A nanobody designed against ribosomal protein uS15

The target is small ribosomal subunit protein uS15 from Spiroplasma, or possibly one domain of it: MDEKTYESLIKEFRLNDKDTGSTAVQIINLTRRILELTEHVKVQKKDVPAKRTLLKLVATRKTYLKYLKTQSLDKYSYEDLIKALGLKR

The starting binder is a nanobody (VHH) of 117 residues: QVQLQESGGGLVEAGGSLRLSCLGSGLTSGIFIMGWFRQAPGKEREFVASIGLRSGSTNYADSVKGRFTISRDNAKNTVYLQMSSLKPEDTAVYYCAGATILGWSVWGQGTQVTVSS

Backbone model:
Amino acid sequence: MDEKTYESLIKEFRLNDKDTGSTAVQIINLTRRILELTEHVKVQKKDVPAKRTLLKLVATRKTYLKYLKTQSLDKYSYEDLIKALGLKR
Amino acid sequence: QVQLQESGGGLVEAGGSLRLSCLGSGLTSGIFIMGWFRQAPGKEREFVASIGLRSGSTNYADSVKGRFTISRDNAKNTVYLQMSSLKPEDTAVYYCAGATILGWSVWGQGTQVTVSS
């Protein structure tokens, strides 16, 4: 995920201009890291620590997604975010 | 599958107006921003305008600010580009595009806009 795409996605889902830590922002940040690390392990297939980190990030994102799904949000829904990220329900 | 279909292009005299439409289909696309780009013969494709699908936030190239307006009808899955005060320099093929987490990766086939002097 390039920087312009990341900034646009954050702008779409942040609660306000000062939001750096909301659940949606954290999920976007995890997704950027997951995408980057996924490409890394495709090239560096023997990097076991990177593969372990990737699995941890995916599990952490799943936990945050589960939490977001239970929240009643005014600006966006769980479905809006998973659609934008290309994730399944 | 995501498909973008532009319409509304044509020939118009300088100072005139046109409204371009972009119909999107395929609700599972991951598109979170829609926009318009244009490409004149022998030139690079350039950004024109964009709109965030959740926020409605708009952005415009400096060359079109005050003359072009991007808007969206959520009920129709349609994005519009209202072009006013058209100049011969606006002559180009106009492309509807969608941004995903992979960048501007979904493109329509384009519609020709020709502005005569």
């Amino acid at each position: 995920m390039d920087e312009k795409t990341y900034e646009s996605l954050i702008k779409e889902f942040r609660l306000n201009d000062k939001d750096t830590g909301s659940t949606a922002v954290q999920i976007i940040n995890l997704t950027r890291r997951i995408l980057e690390l996924t490409e890394h392990v495709k090239v560096q297939k023997k990097d076991v620590p990177a593969k372990r980190t990737l699995l941890k990030l995916v599990a952490t994102r799943k936990t945050y997604l589960k939490y977001l799904k239970t929240q009643s949000l005014d600006k966006y829904s769980y479905e809006d975010l998973i659609k934008a990220l290309g994730l399944k329900r | 599958q995501v498909q973008l279909q532009e319409s509304g292009g044509g020939l118009v005299e300088a100072g005139g107006s046109l409204r371009l439409s972009c119909l999107g289909s395929g609700l599972t696309s991951g598109i979170f921003i829609m926009g318009w780009f244009r490409q004149a013969p022998g030139k690079e494709r350039e950004f024109v305008a964009s709109i965030g699908l959740r926020s409605g936030s708009t952005n415009y190239a400096d060359s079109v600010k005050g003359r072009f307006t991007i808007s969206r009808d959520n009920a129709k899955n349609t994005v519009y580009l209202q072009m006013s005060s058209l100049k011969p320099e606006d002559t180009a093929v106009y492309y509807c595009a969608g941004a995903t987490i992979l960048g501007w990766s979904v493109w329509g086939q384009g519609t020709q806009v020709t502005v005569s002097s």

The site on the target comprises Thr5, Ser8, Leu9, Lys11, Glu12, Phe13, Leu35, Asp80, Lys83, Ala84 and Leu85 in helices, and Met1, Lys75, Tyr76 and Gly86 in loops. The nanobody meets it with three loops, CDR1, CDR2 and CDR3. Numbering runs sequentially along each chain and follows no antibody scheme. Every structure and binding effect described here is a computed prediction, not a measurement. Each variant is made from the best design so far and compared with it.

1. G52S and R54K both alter CDR2. The binder's Gly52 only grazes target Glu12, while Arg54 hydrogen-bonds with Glu12 and the backbone of Lys75 and lies against Phe13 and Tyr76. The calculation strongly disfavors the pair and yields no reliable pose. Serine may crowd the loop, or lysine may fail to reproduce arginine's bonds, but the effects cannot be separated.

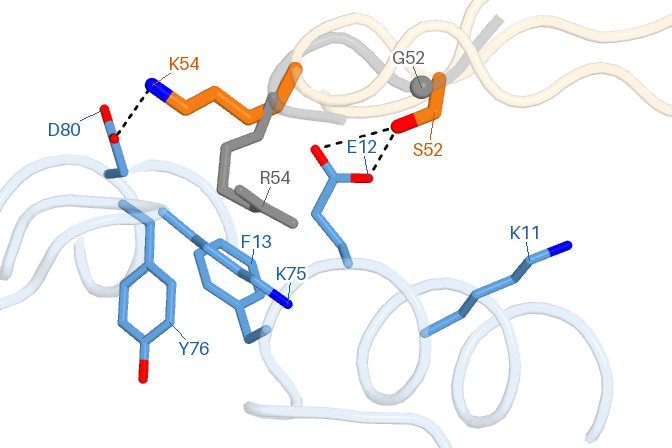
R54K and G52S near target Glu12, Phe13 and Tyr76, with old side chains in gray, new ones in orange and target residues in blue. Dashes in these pictures mark polar contacts in a single prediction; the discussion ignores those that don't recur across predictions.

2. S55N replaces a CDR2 serine that hydrogen-bonds to target Glu12 through both backbone and side chain. This variant is predicted to bind far more weakly, and its placement is uncertain. Asparagine can also donate hydrogen bonds, but its amide reaches farther out, so the carboxylate probably suits a short hydroxyl side chain better.

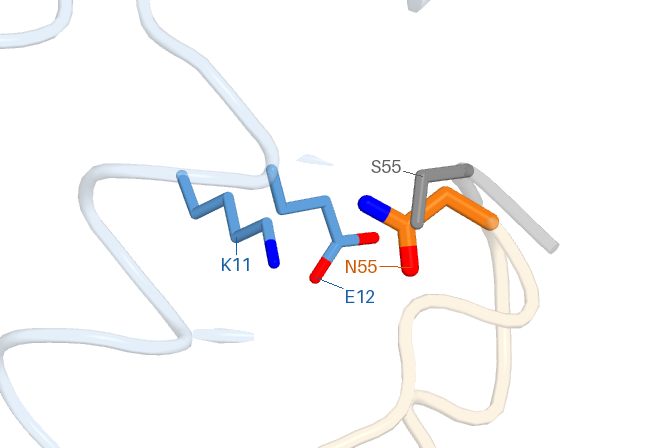
S55N beside target Lys11 and Glu12.

3. G30R changes a CDR1 glycine that skims target Lys83 and Ala84, and I101F changes a CDR3 isoleucine resting on target Met1, Leu35 and Leu85. The result is a large predicted loss. Arg30 lies against Lys83 and Gly86, and Phe101 adds Ala84 and Gly86 to the earlier contacts. The added contact does not explain the loss, though crowding or a positive charge beside Lys83 might.

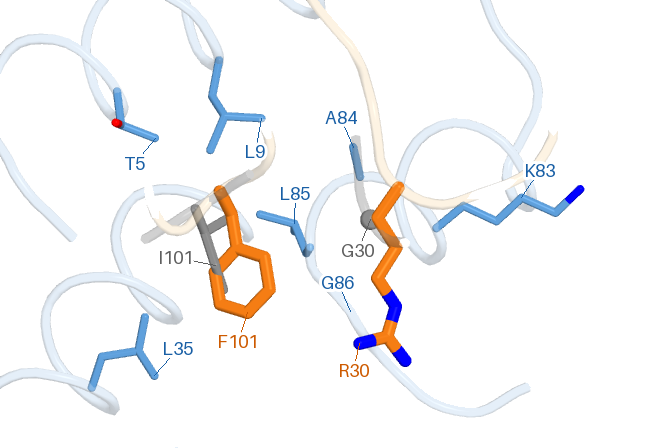
I101F and G30R with target Leu35, Lys83, Ala84, Leu85 and Gly86.

4. R54L removes the CDR2 arginine lying on target Glu12, Phe13 and Tyr76, and A99E replaces a CDR3 alanine with no lasting target contact. The calculation favors this variant, and both replacements are carried forward. Leu54 gives up the bonds to the target's backbone but keeps the packing and its own backbone bond to Glu12. The binder's Leu53 adds another backbone bond to Glu12, and Glu99 hydrogen-bonds to Thr5, while Phe32 loses touch with Thr5 and Ile101 with Leu35. Leucine plausibly suits the aromatic patch and glutamate the threonine hydroxyl, but neither can take the credit alone.

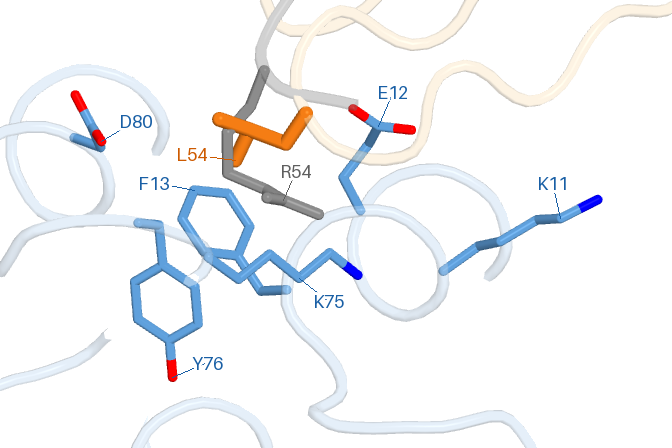
R54L against target Glu12, Phe13, Lys75 and Tyr76.

5. I33L swaps isomers at a CDR1 position touching target Ser8 and Glu12, and S55T adds a methyl group to the serine bonded to Glu12. Together they make a better predicted binder, which becomes the best design so far. Leu33 keeps the same partners, and Thr55 retains both hydrogen bonds while also packing against Glu12. The binder's Phe32 and Glu99 now rest on Thr5. Keeping the hydroxyl while adding surface may help, although Leu33 could matter as much.

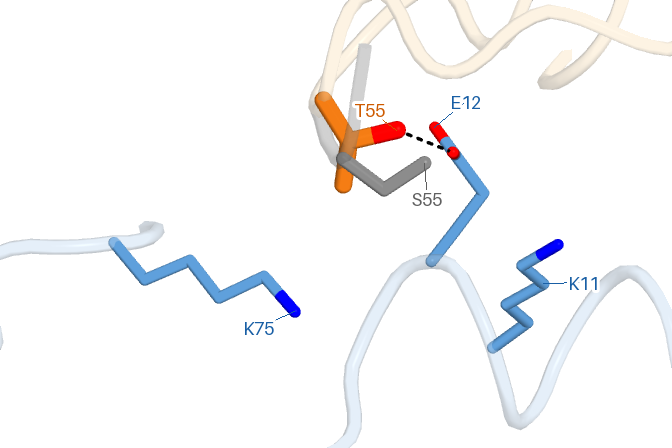
S55T with target Lys11, Glu12 and Lys75.

6. I101V trims one carbon from the CDR3 side chain facing target Met1, Leu35 and Leu85. The variant is predicted to bind more tightly, and the replacement is kept. Val101 touches all three residues, while in CDR1 Thr28 gains a hydrogen bond to target Lys83 and Phe32 reaches Ala84. A smaller hydrophobic side chain may let the neighboring loop settle closer.

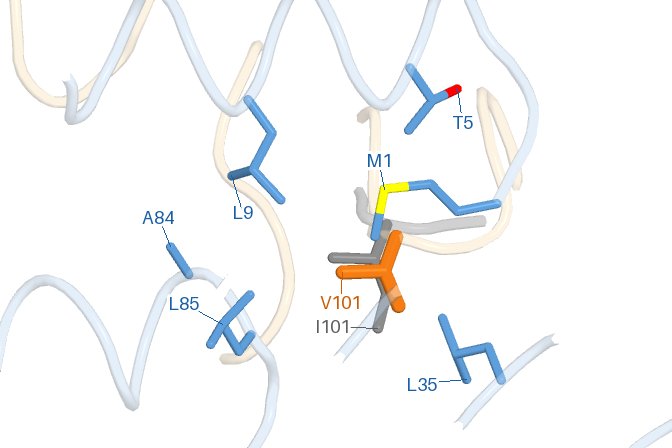
I101V among target Met1, Leu35 and Leu85.

7. L54R restores arginine where the binder's leucine now touches target Glu12, Phe13, Lys75, Tyr76 and Asp80. G103S accompanies it, at a CDR3 glycine that brushes target Thr5. The pair gives a predicted loss. Arg54 bonds to the Glu12 backbone but misses Lys75 and Tyr76, Ser103 only grazes Asp2 and Thr5, and the binder's Thr28 loses its bond to Lys83. This fits a preference for leucine at 54, although serine may contribute.

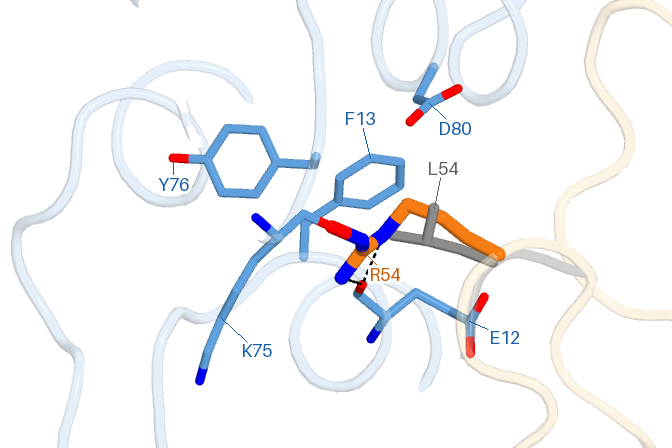
L54R near target Glu12, Phe13, Tyr76 and Asp80.

8. S29R and F32M change CDR1, where Ser29 lightly touches target Lys83 and Gly86, and Phe32 sits on target Thr5, Ser8, Leu9 and Ala84. This is a much poorer predicted binder, with no dependable pose. Losing a ring that spans two stretches of the target is a plausible cause, though arginine near Lys83 could also be unwelcome.

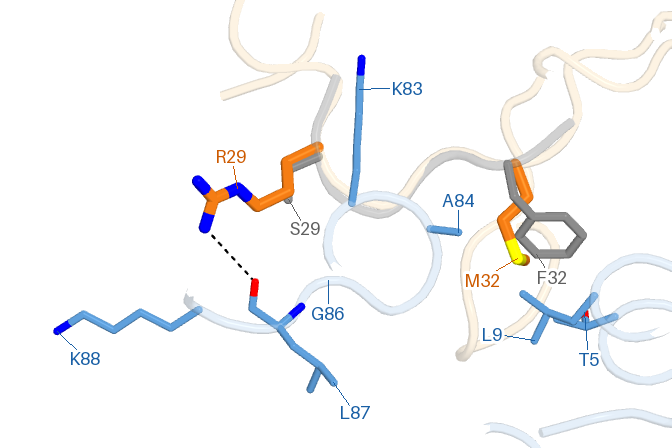
F32M and S29R with target Thr5, Leu9, Lys83, Ala84 and Gly86.

9. F32L replaces that same CDR1 ring, and V101P replaces the CDR3 valine on target Met1, Leu35 and Leu85. The combination is heavily disfavored by the calculation, which cannot place it with confidence. Two hydrophobic contacts change at once, and proline also restricts the backbone, so either replacement could be responsible.

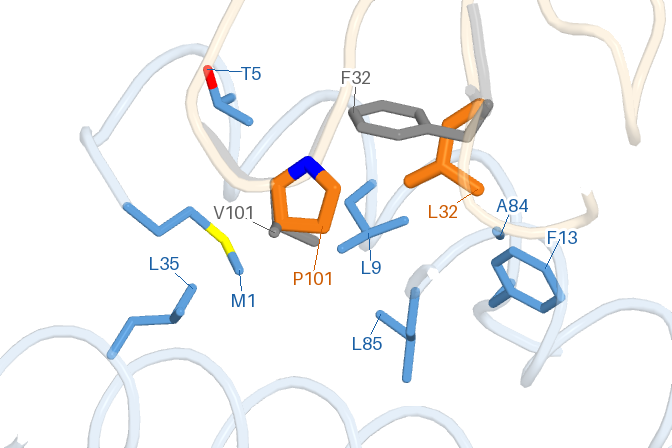
V101P and F32L, laid onto the earlier design's pose, with target Met1, Leu9, Leu35 and Leu85.

10. L102F enlarges a CDR3 leucine that has no consistent contact with the target. Predicted binding is essentially unchanged, and leucine stays. Phe102 does reach target Leu35, but this contact, perhaps a peripheral one, brings no evident benefit.

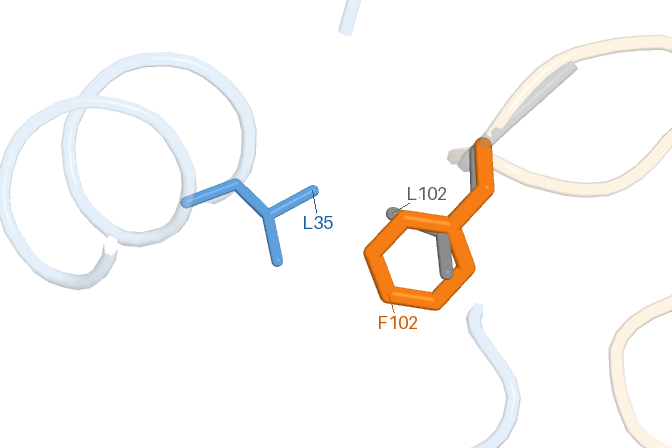
L102F beside target Leu35.

11. F32L now comes alone, replacing the binder's ring on target Thr5, Ser8, Leu9 and Ala84. A large predicted loss follows, without a trustworthy pose. This replacement is therefore enough to account for variant 9, leaving proline's effect unknown. Leucine is hydrophobic too, so the ring's size and flat shape probably matter.

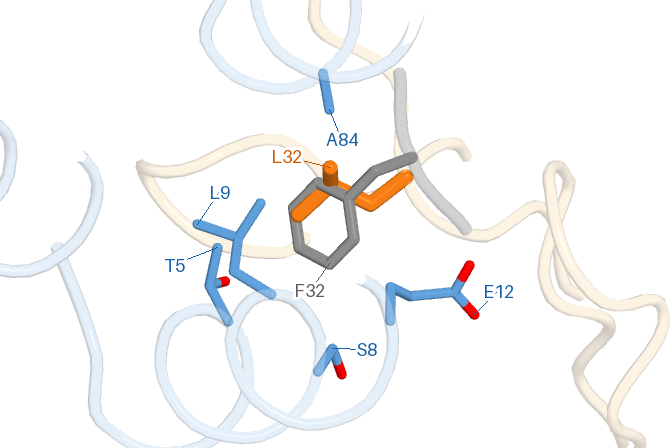
F32L with target Thr5, Ser8, Leu9 and Ala84.

12. L54F puts a ring in place of the CDR2 leucine touching target Glu12, Phe13, Lys75, Tyr76 and Asp80. Weaker binding is predicted. Phe54 keeps Phe13 and Asp80 and reaches Lys83 and Ala84, but leaves the other three and loses the backbone bond to Glu12. The binder's Thr55 picks up Lys75, while Thr28 loses Lys83. The ring seems too bulky to sit where leucine does.

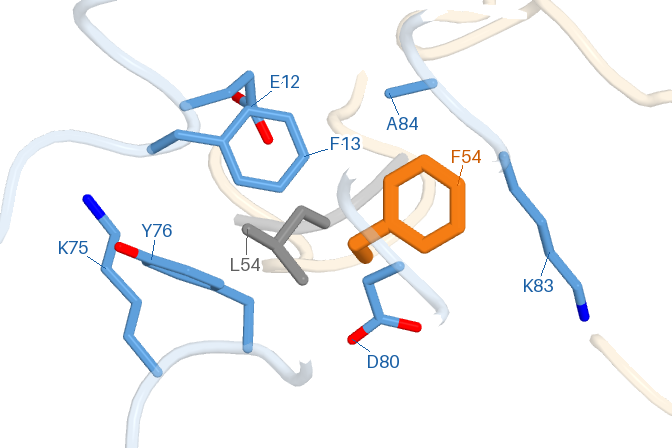
L54F among target Glu12, Phe13, Asp80, Lys83 and Ala84.

13. L54M changes the same CDR2 leucine, and T55N changes the threonine doubly bonded to target Glu12. The variant is predicted to bind much more weakly. Met54 lacks the Lys75 and Tyr76 contacts, and Asn55, though still touching Glu12, trades both bonds for one to the backbone of target Lys11. CDR1 also loses its Thr28 and Gly30 bonds to Lys83 and its Phe32 contact with Ala84. Given variant 2, asparagine is the likelier cause, but methionine may share the blame.

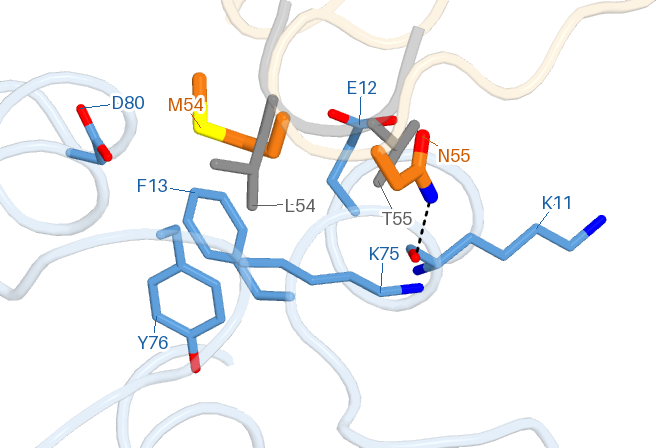
L54M and T55N with target Lys11, Glu12, Phe13 and Tyr76.

14. G30V replaces the CDR1 glycine whose backbone hydrogen-bonds to that of target Lys83, and F32Q replaces the ring on target Thr5, Ser8, Leu9 and Ala84. The calculation strongly disfavors this variant and finds no settled pose. A polar amide is probably a poor substitute for the ring, and branched valine may hinder the close backbone approach.

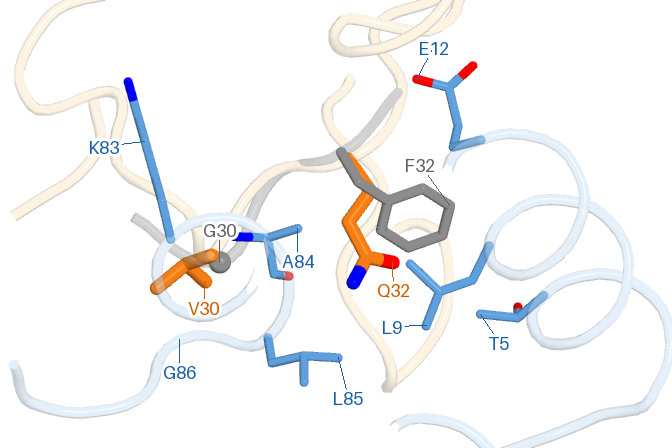
F32Q and G30V, laid onto the earlier design's pose, with target Thr5, Leu9, Lys83 and Ala84.

15. L33Y introduces an aromatic side chain where the CDR1 leucine rests on target Ser8 and Glu12. It makes a poorer predicted binder. Tyr33 touches the same two residues, but the binder's Thr28 no longer bonds to Lys83. The extra bulk may shift the loop without gaining a new partner.

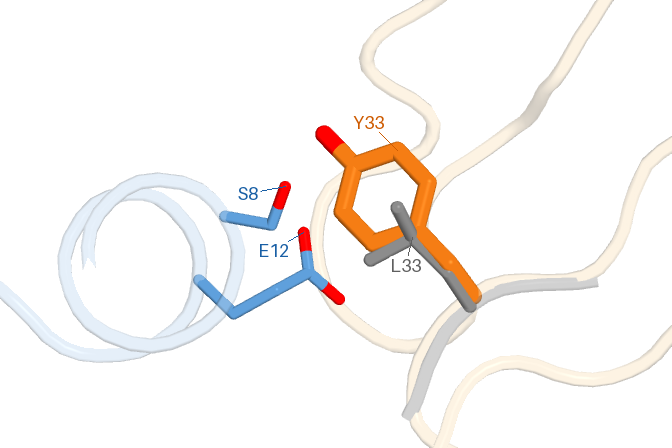
L33Y beside target Ser8 and Glu12.

16. S29D places a negative charge at the CDR1 position that skims target Lys83 and Gly86. There is no clear predicted gain or loss, so serine is retained. Asp29 touches those residues just as lightly, and a nearby lysine does not guarantee a salt bridge.

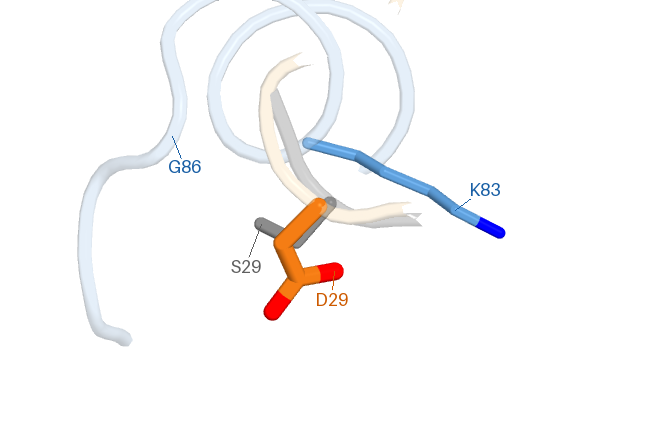
S29D near target Lys83 and Gly86.

17. G30F replaces the CDR1 glycine bonded to the backbone of target Lys83, and T100V replaces a CDR3 threonine that grazes target Thr5. The predicted loss is large, and the pose is unreliable. Every variant adding a side chain at 30 has fared badly, suggesting limited room, but each has carried a second replacement.

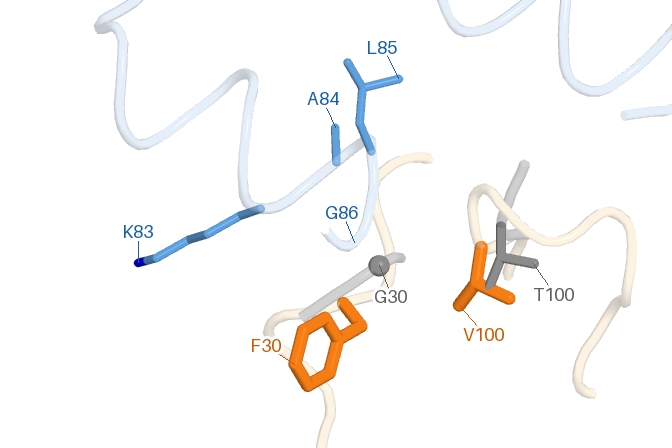
G30F and T100V with target Lys83, Ala84, Leu85 and Gly86.

18. T100Y alone changes that CDR3 threonine at the edge of target Thr5. Far weaker binding is predicted, with no convincing placement. So slight an original contact does not explain this. Threonine may instead help shape the binder's loops, a role that tyrosine, and perhaps valine, would disturb.

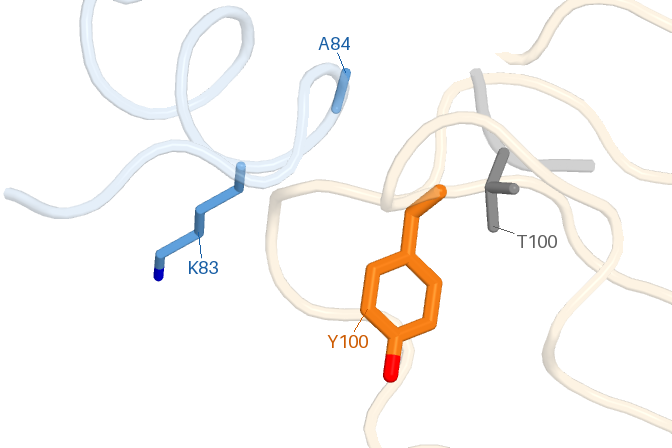
T100Y with target Lys83 and Ala84.

19. F32M alone exchanges the CDR1 ring on target Thr5, Ser8, Leu9 and Ala84 for a flexible chain. This is a far poorer predicted binder, again without a secure pose, so variant 8 can be explained without its arginine. Like leucine, methionine apparently cannot supply the ring's broad, rigid surface.

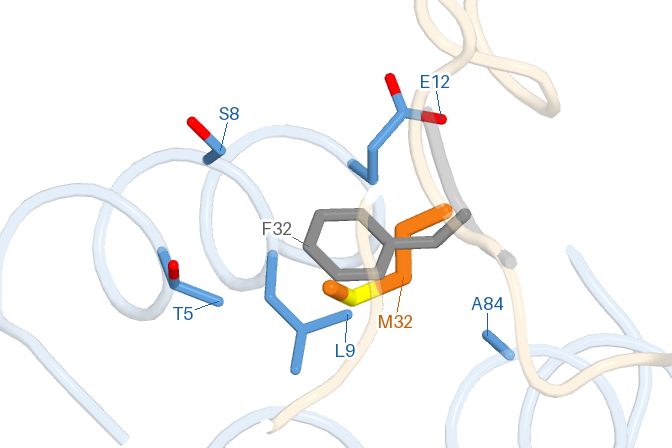
F32M, laid onto the earlier design's pose, with target Thr5, Ser8, Leu9 and Ala84.

The best design overall is variant 6, which carries I33L, R54L, S55T, A99E and I101V. It is predicted to bind far more tightly than the starting nanobody, and its interface is modelled with confidence: QVQLQESGGGLVEAGGSLRLSCLGSGLTSGIFLMGWFRQAPGKEREFVASIGLLTGSTNYADSVKGRFTISRDNAKNTVYLQMSSLKPEDTAVYYCAGETVLGWSVWGQGTQVTVSS

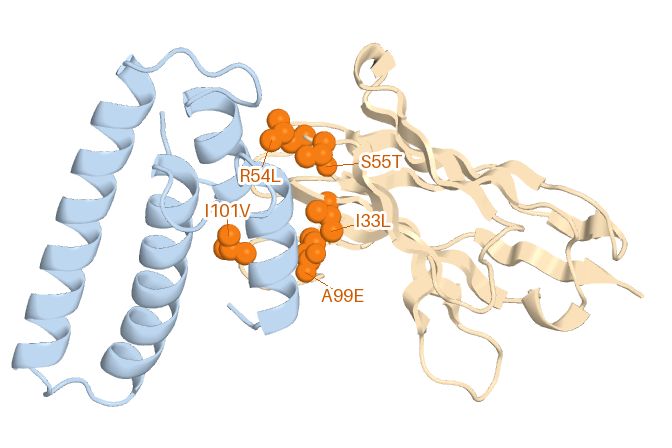
The final complex, with the target in pale blue, the binder in pale orange and side chains that differ from the start as orange spheres.

Against this target, the predictions favor a binder with phenylalanine at 32, spanning target Thr5, Ser8, Leu9 and Ala84, and a compact valine at 101, on Met1, Leu35 and Leu85. Target Glu12 is the polar center, held by the binder's backbone at 53 to 55 and a short hydroxyl side chain at 55, with Leu33 alongside. Leucine is the preferred residue among those tried at 54, covering target Phe13 and Tyr76. The binder's Glu99 bonds to target Thr5, and its Thr28 and Gly30 hold target Lys83.

The predictions argue against losing the ring at 32, using asparagine at 55, or placing the larger aromatic residues tried at 33, 54 and 100. More tentatively, they favor leaving glycine at 30. Aspartate at 29 and phenylalanine at 102 are tolerated but offer no predicted gain.